User: The target is the P/Homo B domain of the transglutaminase-activating metalloprotease from Streptomyces mobaraensis: TVNTTGGGSVFENTTQVAIPDAGAAVTSPIVVTRSGNGPSALKVDVNITHTYRGDLTIDLVAPNGKTWRLKNSDAWDSAADVSETYTVDASSVSANGTWKLKVQDVYSGDSGTIDKWRLTF

The starting antibody Fv is: VH: EVQLVQSGAEVKKPGSSVKVSCKASGGSSGYYLISWVRQAPGQGLEWMGGIDSVFGEANYAQKFQGRVTITADESTSTAYMELSSLRSEDTAVYYCARMSRLLSRPGGIKISWGQGTLVTVSS VL: NFMLTQPHSVSESPGKTVTISCTRSSGSIGRDNVYWYQQRPGSAPTTVIYRFINRSSGVPDRFSGSIDSSSNSASLTISGLKTEDEADYYCQSYDRSVGEIVFGGGTKLTVL

Here is the predicted structure of the unmutated complex.
């Protein structure tokens, strides 16, 4: 189930999703109702609780399956949590449909949750 | 409890190379990182680069790019740092340091240091 | 790239408290972990604090770490100073933009 707030330009999901330690990727959906293509500067706000953020890869997946790598893993980055704003060029992709945040923990030893994320068109 | 034992002191001429080893004993399952850090006489700590245990990928500080090579041999639990084109300014104590995660505590980290290897570069 | 700046030296009497600062030149201090190391003369460094505030195993609770966003700095505080605390102290962080470990310049603590 997708929690959408804000009309028109702001869409978010505040439902927590567990991220398995060194497991399969998980996804969190946002259903967007908006005509036309995305903007050249689509804003993606991500909040993840995790005890070793370098374990995580983060991708944005458009309704048509186009994928942007927002964050690579980094074994040297031992900080906790992700609280970041990313920007992608979504001008070639229709805005309407289900967008997904795809997160994977790729190293053993730590775990976390997707707390919330938000698209701003 | 991990112990890191480094190879012995070396005296080198300018223009030559040195290869320092760092052997781990004890140690944990799971992945870890090895850093190489040097300290010139009377000076502070300077990171040279490191290597991860899972993918064997080395990272180098930009200052040393092209002169340093860091490798690891999993079968002997030994990491190596080789510095080429030595100059007198490379006279320093070279340390390895190992970071691993504590399984007993989320977010826990253990960092152990080798005893250091003195490399003296003189003509 | 950022730098970490520490005072060159600090001194204080046994039994008193000293604070050693580590100021980050650009970007927020809280964005990337800060570690603290102790190095006694002639010895290898040992780890005192990891991830801003956590004491390594065996480190007395009179050692503590903190951060202050207004001064963009991390601090190592040592209370109840003992003569055995006389050492050089280094802070360390990680520069994600270039994938490099960054050390502060070090602080010599003298216990008089």

Where does it sit?

Reply: Mainly on target loops around Tyr52, Trp76 and Tyr107, plus the helical Arg53 and Asp55. Binder residues carry a VH or VL label and are numbered sequentially along each chain; unlabelled residues are the target's. Every structure and every verdict on binding here comes from computation, not measurement.

User: Is binding diminished in the variant with VH Y31F and D52E?

Reply: No, predicted binding is enhanced, and this becomes the working design. VH Phe31 gives up tyrosine's hydrogen bond to Asp55 but packs against Tyr52 and Ala75 as well as Tyr107. The longer VH Glu52 reaches Ala75, and packing grows elsewhere around Trp76 and Tyr107. Better coverage of this aromatic surface may explain the gain, though neither substitution is tested alone.

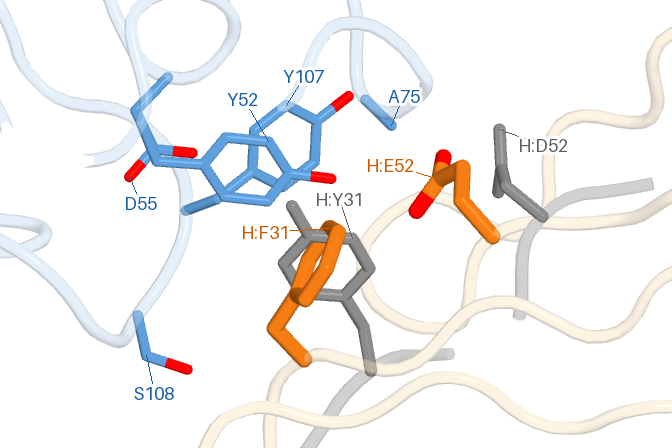
VH Y31F and D52E, with old side chains gray and new ones orange, beside target Tyr52, Asp55, Ala75 and Tyr107 in blue. Dashes in these pictures mark polar contacts in a single prediction; the text counts only contacts that most of the models share.

User: Should VH F31Y and R101K with VL G99R be avoided?

Reply: As a set, yes: predicted binding drops. VH Tyr31 regains Asp55 but loses Tyr52 and Ala75. VH Lys101 keeps the salt bridges to Asp55 and Asp110, and VL Arg99 adds one to Asp74. That addition apparently cannot offset the losses, which include the backbone hydrogen bond from VH Gly107 to Asp110.

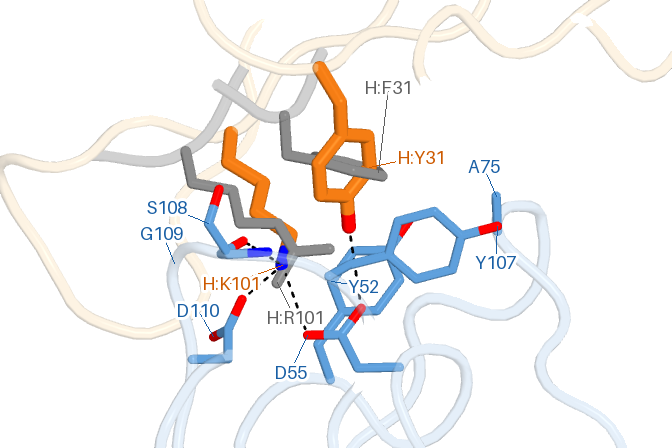
VH R101K and F31Y with target Tyr52, Asp55, Tyr107 and Asp110.

User: Tell me plainly whether VH V54T, E57I and R101K help or harm binding.

Reply: They help in the prediction, and all three enter the working design. VH Lys101 preserves arginine's salt bridges and its hydrogen bonds to the Ser108 and Gly109 backbone, adding packing against Asp110. VH Thr54 lies against Tyr107 as valine did. VH position 57 has no stable contact either way, though shedding a negative charge might suit this acidic site.

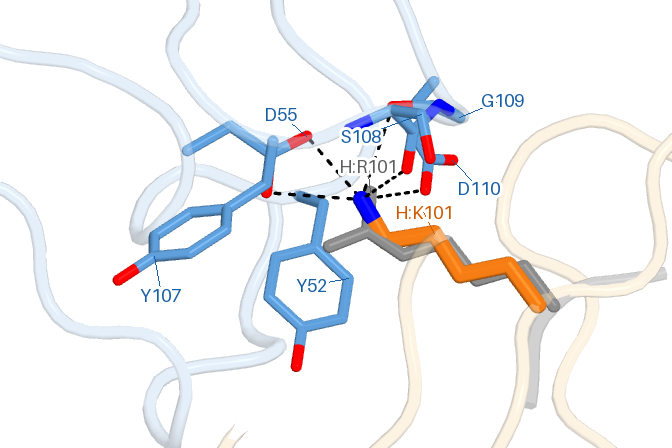
VH R101K with target Tyr52, Asp55, Gly109 and Asp110.

User: What happens when the binder carries VH I51D with VL R51N and R96K?

Reply: Predicted binding stays about level, so the working design stands. VL Asn51 loses arginine's hydrogen bond to the Ser78 backbone, and VL Lys96 loses packing against Arg53 and Asp77. VH position 51 only grazes Trp76 in either form. The lost contacts may be dispensable, or offset by VH Pro106 settling against Thr51.

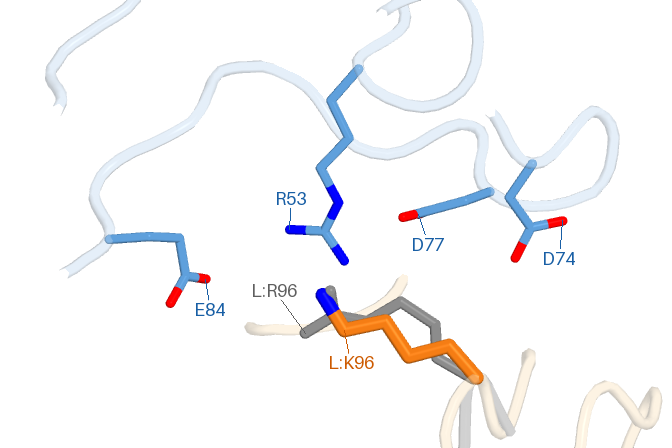
VL R96K with target Arg53, Asp74, Asp77 and Glu84.

User: How does the variant with VL R31S, N33D and I53T compare with the working design in affinity?

Reply: It is predicted to do slightly better, and becomes the working design. VL Ser31 keeps the backbone hydrogen bond to Arg53 but surrenders a salt bridge to Glu84. VL Asp33 still bonds to Ser78, while its backbone partner changes from Ser78 to Ala79. VL position 53 stays out of steady contact. These exchanges do not clearly explain the small gain.

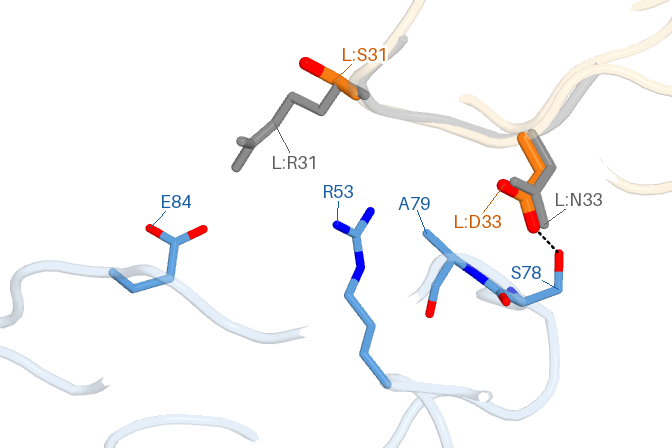
VL N33D and R31S with target Arg53, Ser78, Ala79 and Glu84.

User: Do VL D33N and I101V weaken binding?

Reply: No, modelled binding looks unaffected, and neither is carried forward. VL Asn33 returns to bonding with both the side chain and backbone of Ser78, while VL Val101 meets Trp76 as isoleucine did. Both conservative substitutions seem to preserve the local fit.

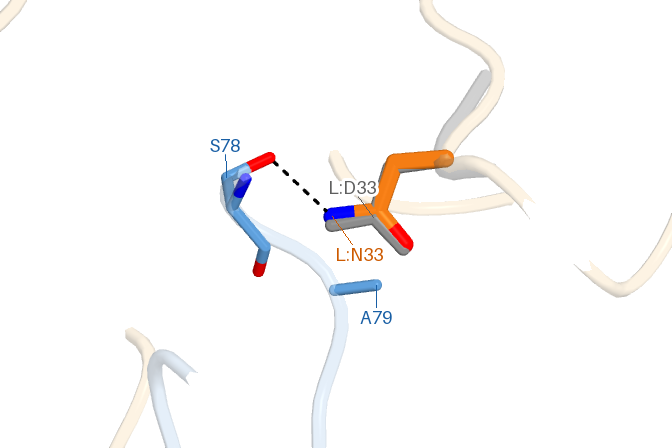
VL D33N with target Ser78 and Ala79.

User: Is binding diminished with VH F31W, S35Y and K101Q?

Reply: Yes, predicted binding is greatly diminished. VH Gln101 still hydrogen-bonds to Asp110 but, being neutral, forms neither salt bridge. VH Trp31 keeps phenylalanine's partners, and VH Tyr35 gains packing against Trp76 while VH Trp47 loses it. Leaving two target aspartates without their countercharge is a likely cost, although the two bulkier rings may contribute.

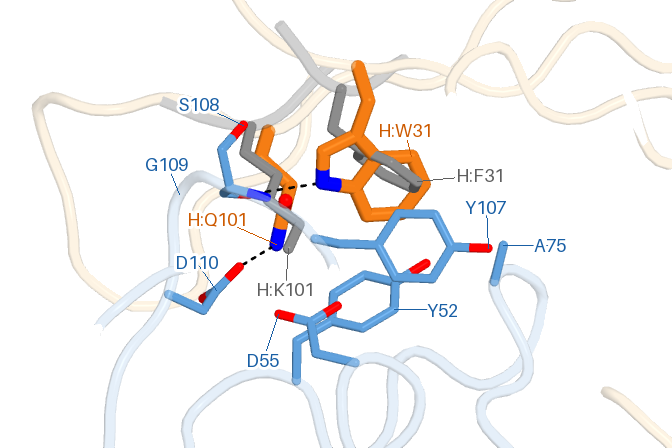
VH K101Q and F31W with target Tyr52, Asp55, Tyr107 and Asp110.

User: Should VH T54V, M99L and K101R be avoided?

Reply: Not necessarily; together they are predicted to be neutral, and the working design stays. VH Arg101 retains both salt bridges, and VH Val54 still rests on Tyr107. VH Leu99 only brushes Tyr52, where methionine packed against it, so that contact appears not to be essential.

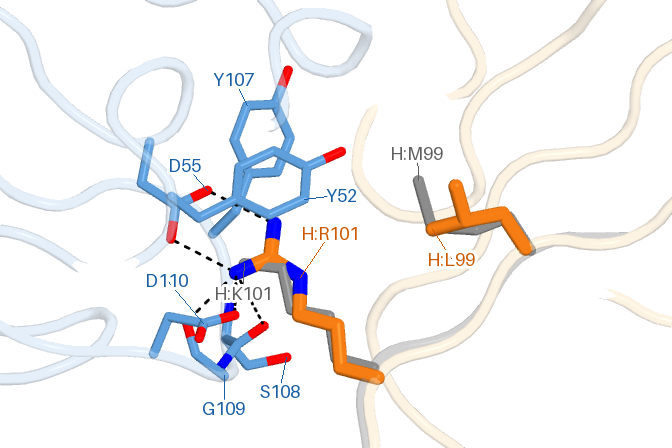
VH K101R and M99L with target Tyr52, Asp55 and Asp110.

User: Tell me plainly whether VH F31K and I57T with VL G99R help or harm.

Reply: They harm predicted binding. VH Lys31 keeps the ring's packing partners and adds hydrogen bonds and a salt bridge to Asp55. VL Arg99 pairs with Asp74, and VH Thr57 makes no lasting contact. However, VH Lys101 loses its bond to Gly109, VH Gly107 its bond to Asp110, and VH Glu52 its packing against Tyr107. The new charge pairs may not repay these losses and the cost of stripping water from charged groups.

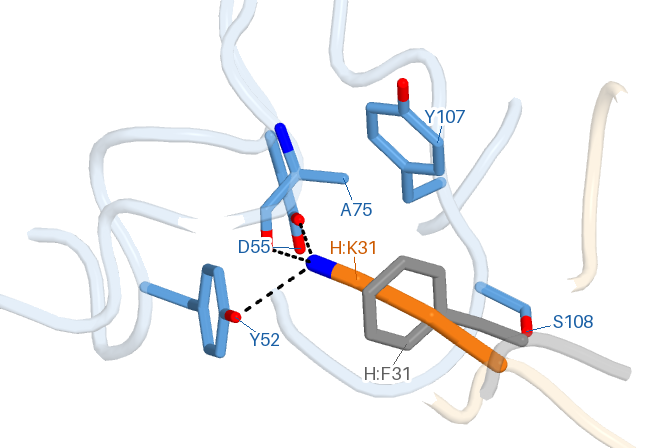
VH F31K with target Tyr52, Asp55, Ala75 and Tyr107.

User: What happens to binding with VH K101S and G107E?

Reply: It is expected to deteriorate. VH Ser101 touches Tyr52 and hydrogen-bonds to Asp110, but both salt bridges disappear. VH Glu107 loses glycine's backbone bond to Asp110. New bonds from VH Leu103 and Ser104 to Gly109 seem a poor exchange for engaging the acidic pair.

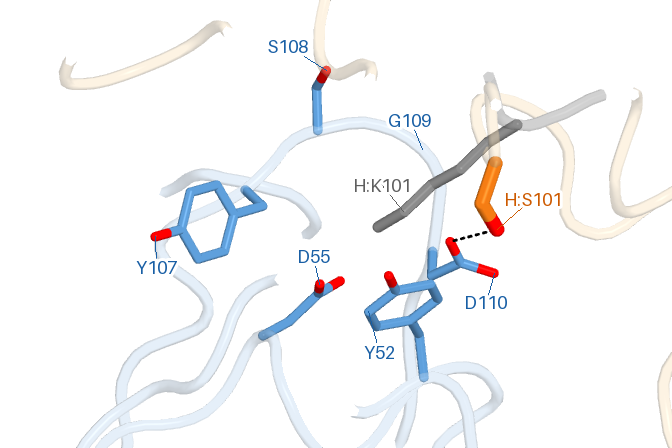
VH K101S with target Tyr52, Asp55, Gly109 and Asp110.

User: How does VH I51V with VL D32E and R51Y compare with the working design?

Reply: It falls short in predicted affinity. VL Tyr51 leans on Ser78 in place of arginine's hydrogen bonds to the Thr51 and Ser78 backbone. VL Glu32 keeps the salt bridge to Arg53, and VH Val51 remains marginal to Trp76. Since asparagine was tolerated at VL position 51, lost bonds alone are an unlikely explanation. Added bulk may unsettle the fit, as VH Trp47, VH Gly107 and VL Asp33 all lose contacts.

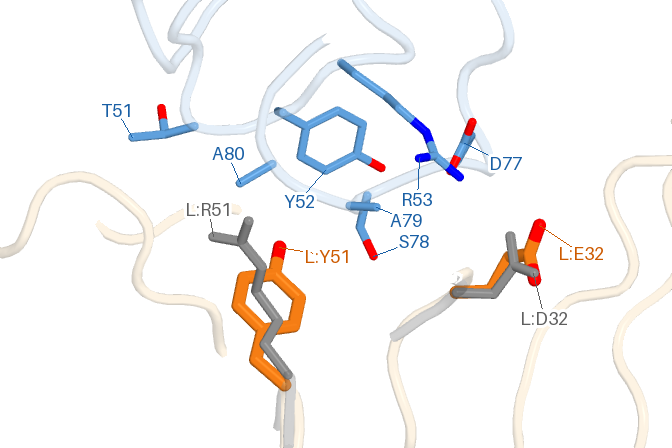
VL R51Y and D32E with target Thr51, Arg53, Asp77 and Ser78.

User: Do VH G50Y, N59V and M99Y weaken binding?

Reply: Yes, by a large margin in the prediction. The binder shifts on the target: VH Tyr99 meets Trp76 where methionine met Tyr52, and VH Phe31 likewise leaves Tyr52 for Trp76. VH positions 50 and 59 lose their faint contact with Trp76. There may be too little room for two new rings in the original arrangement.

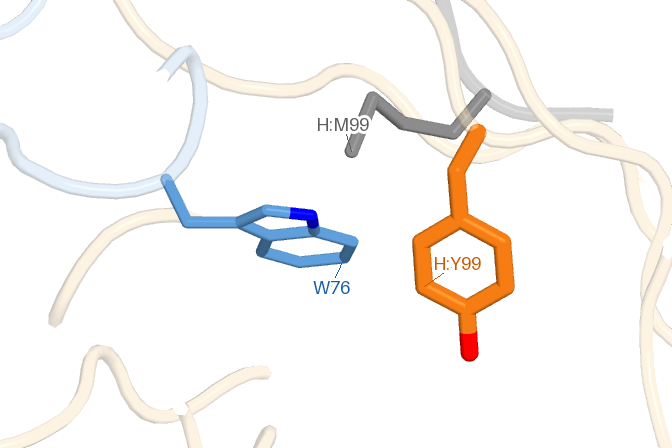
VH M99Y with target Trp76, the old binder laid onto the new pose.

User: Is binding diminished with just VH T54V and K101R?

Reply: Yes, computed binding is diminished. VH Val54 keeps Tyr107 and VH Arg101 keeps both salt bridges, but lysine's Asp110 packing and Gly109 hydrogen bond go, as does the VH Phe31 backbone bond to Ser108. The same pair was neutral alongside VH M99L, with both hydrogen bonds intact, so leucine may help accommodate it.

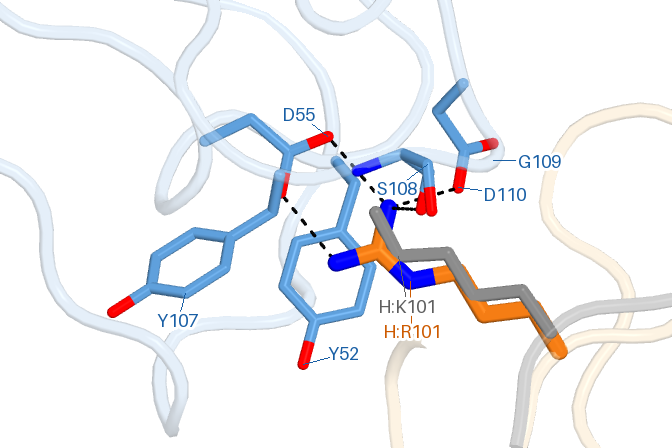
VH K101R with target Asp55, Ser108, Gly109 and Asp110.

User: Should VH I57T and A58T be avoided?

Reply: Not necessarily; the predicted effect is neutral, and they are not adopted. Neither position holds a steady contact with the target before or after, which probably explains the tolerance.

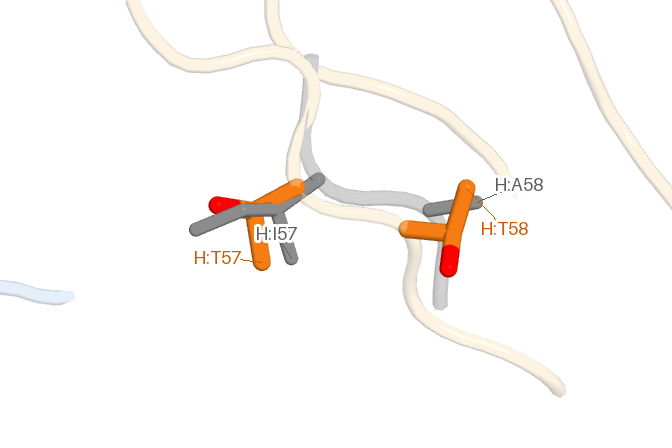
VH I57T and A58T, with no target residue near enough to draw.

User: Tell me plainly whether VH M99Y and R105N with VL D33N help or harm.

Reply: They harm predicted binding slightly. VH Tyr99 loses methionine's contact with Tyr52, VH position 105 remains unengaged, and VL Asn33 holds Ser78 but lets go of Ala79. This mild decline suggests that VH M99Y alone does not account for the large loss in the variant that shifted.

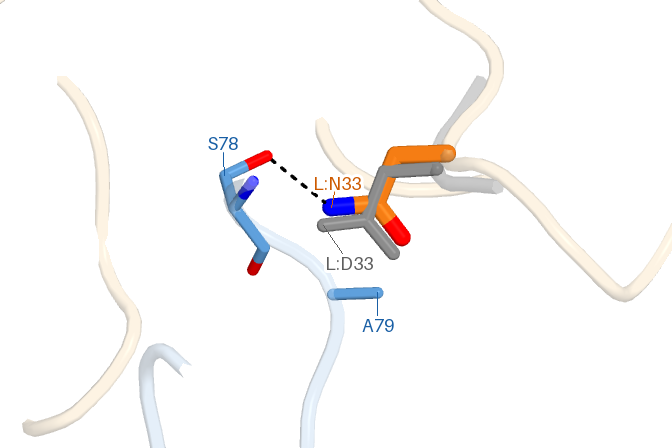
VL D33N with target Ser78 and Ala79.

User: Which design comes out best overall?

Reply: The one carrying VH Y31F, D52E, V54T, E57I and R101K with VL R31S, N33D and I53T. It is predicted to bind far better than the start, with a confidently modelled interface.

Its sequence is: VH: EVQLVQSGAEVKKPGSSVKVSCKASGGSSGFYLISWVRQAPGQGLEWMGGIESTFGIANYAQKFQGRVTITADESTSTAYMELSSLRSEDTAVYYCARMSKLLSRPGGIKISWGQGTLVTVSS VL: NFMLTQPHSVSESPGKTVTISCTRSSGSIGSDDVYWYQQRPGSAPTTVIYRFTNRSSGVPDRFSGSIDSSSNSASLTISGLKTEDEADYYCQSYDRSVGEIVFGGGTKLTVL

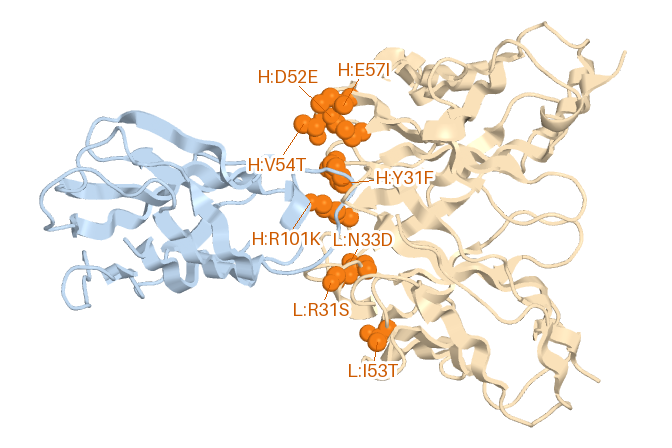
The final complex, with the target pale blue, the binder pale orange and side chains that differ from the start as orange spheres.

User: What does this target want from a binder?

Reply: The predictions favor a positive charge at VH position 101, between Asp55 and Asp110, with lysine the best supported. They also favor keeping VH Gly107, since every variant that loses its bond to Asp110 fares worse. At VH position 31 they favor phenylalanine against Tyr52, Ala75 and Tyr107. VH Glu52, Thr54 and Phe55 also cover Tyr107, while the hydrophobic VH Leu33, VH Trp47, VL Tyr94 and VL Ile101 surround Trp76. On the polar side, the favored design has an acid at VL position 32 for Arg53, and hydrogen-bonding side chains at VL positions 33 and 35 for Ser78.

The predictions disfavor variants that neutralize VH position 101, put tyrosine at VH positions 35, 50 or 99 or VL position 51, or add salt bridges through VH Lys31 or VL Arg99. Those substitutions all come in combinations, so the blame on any single one remains an inference.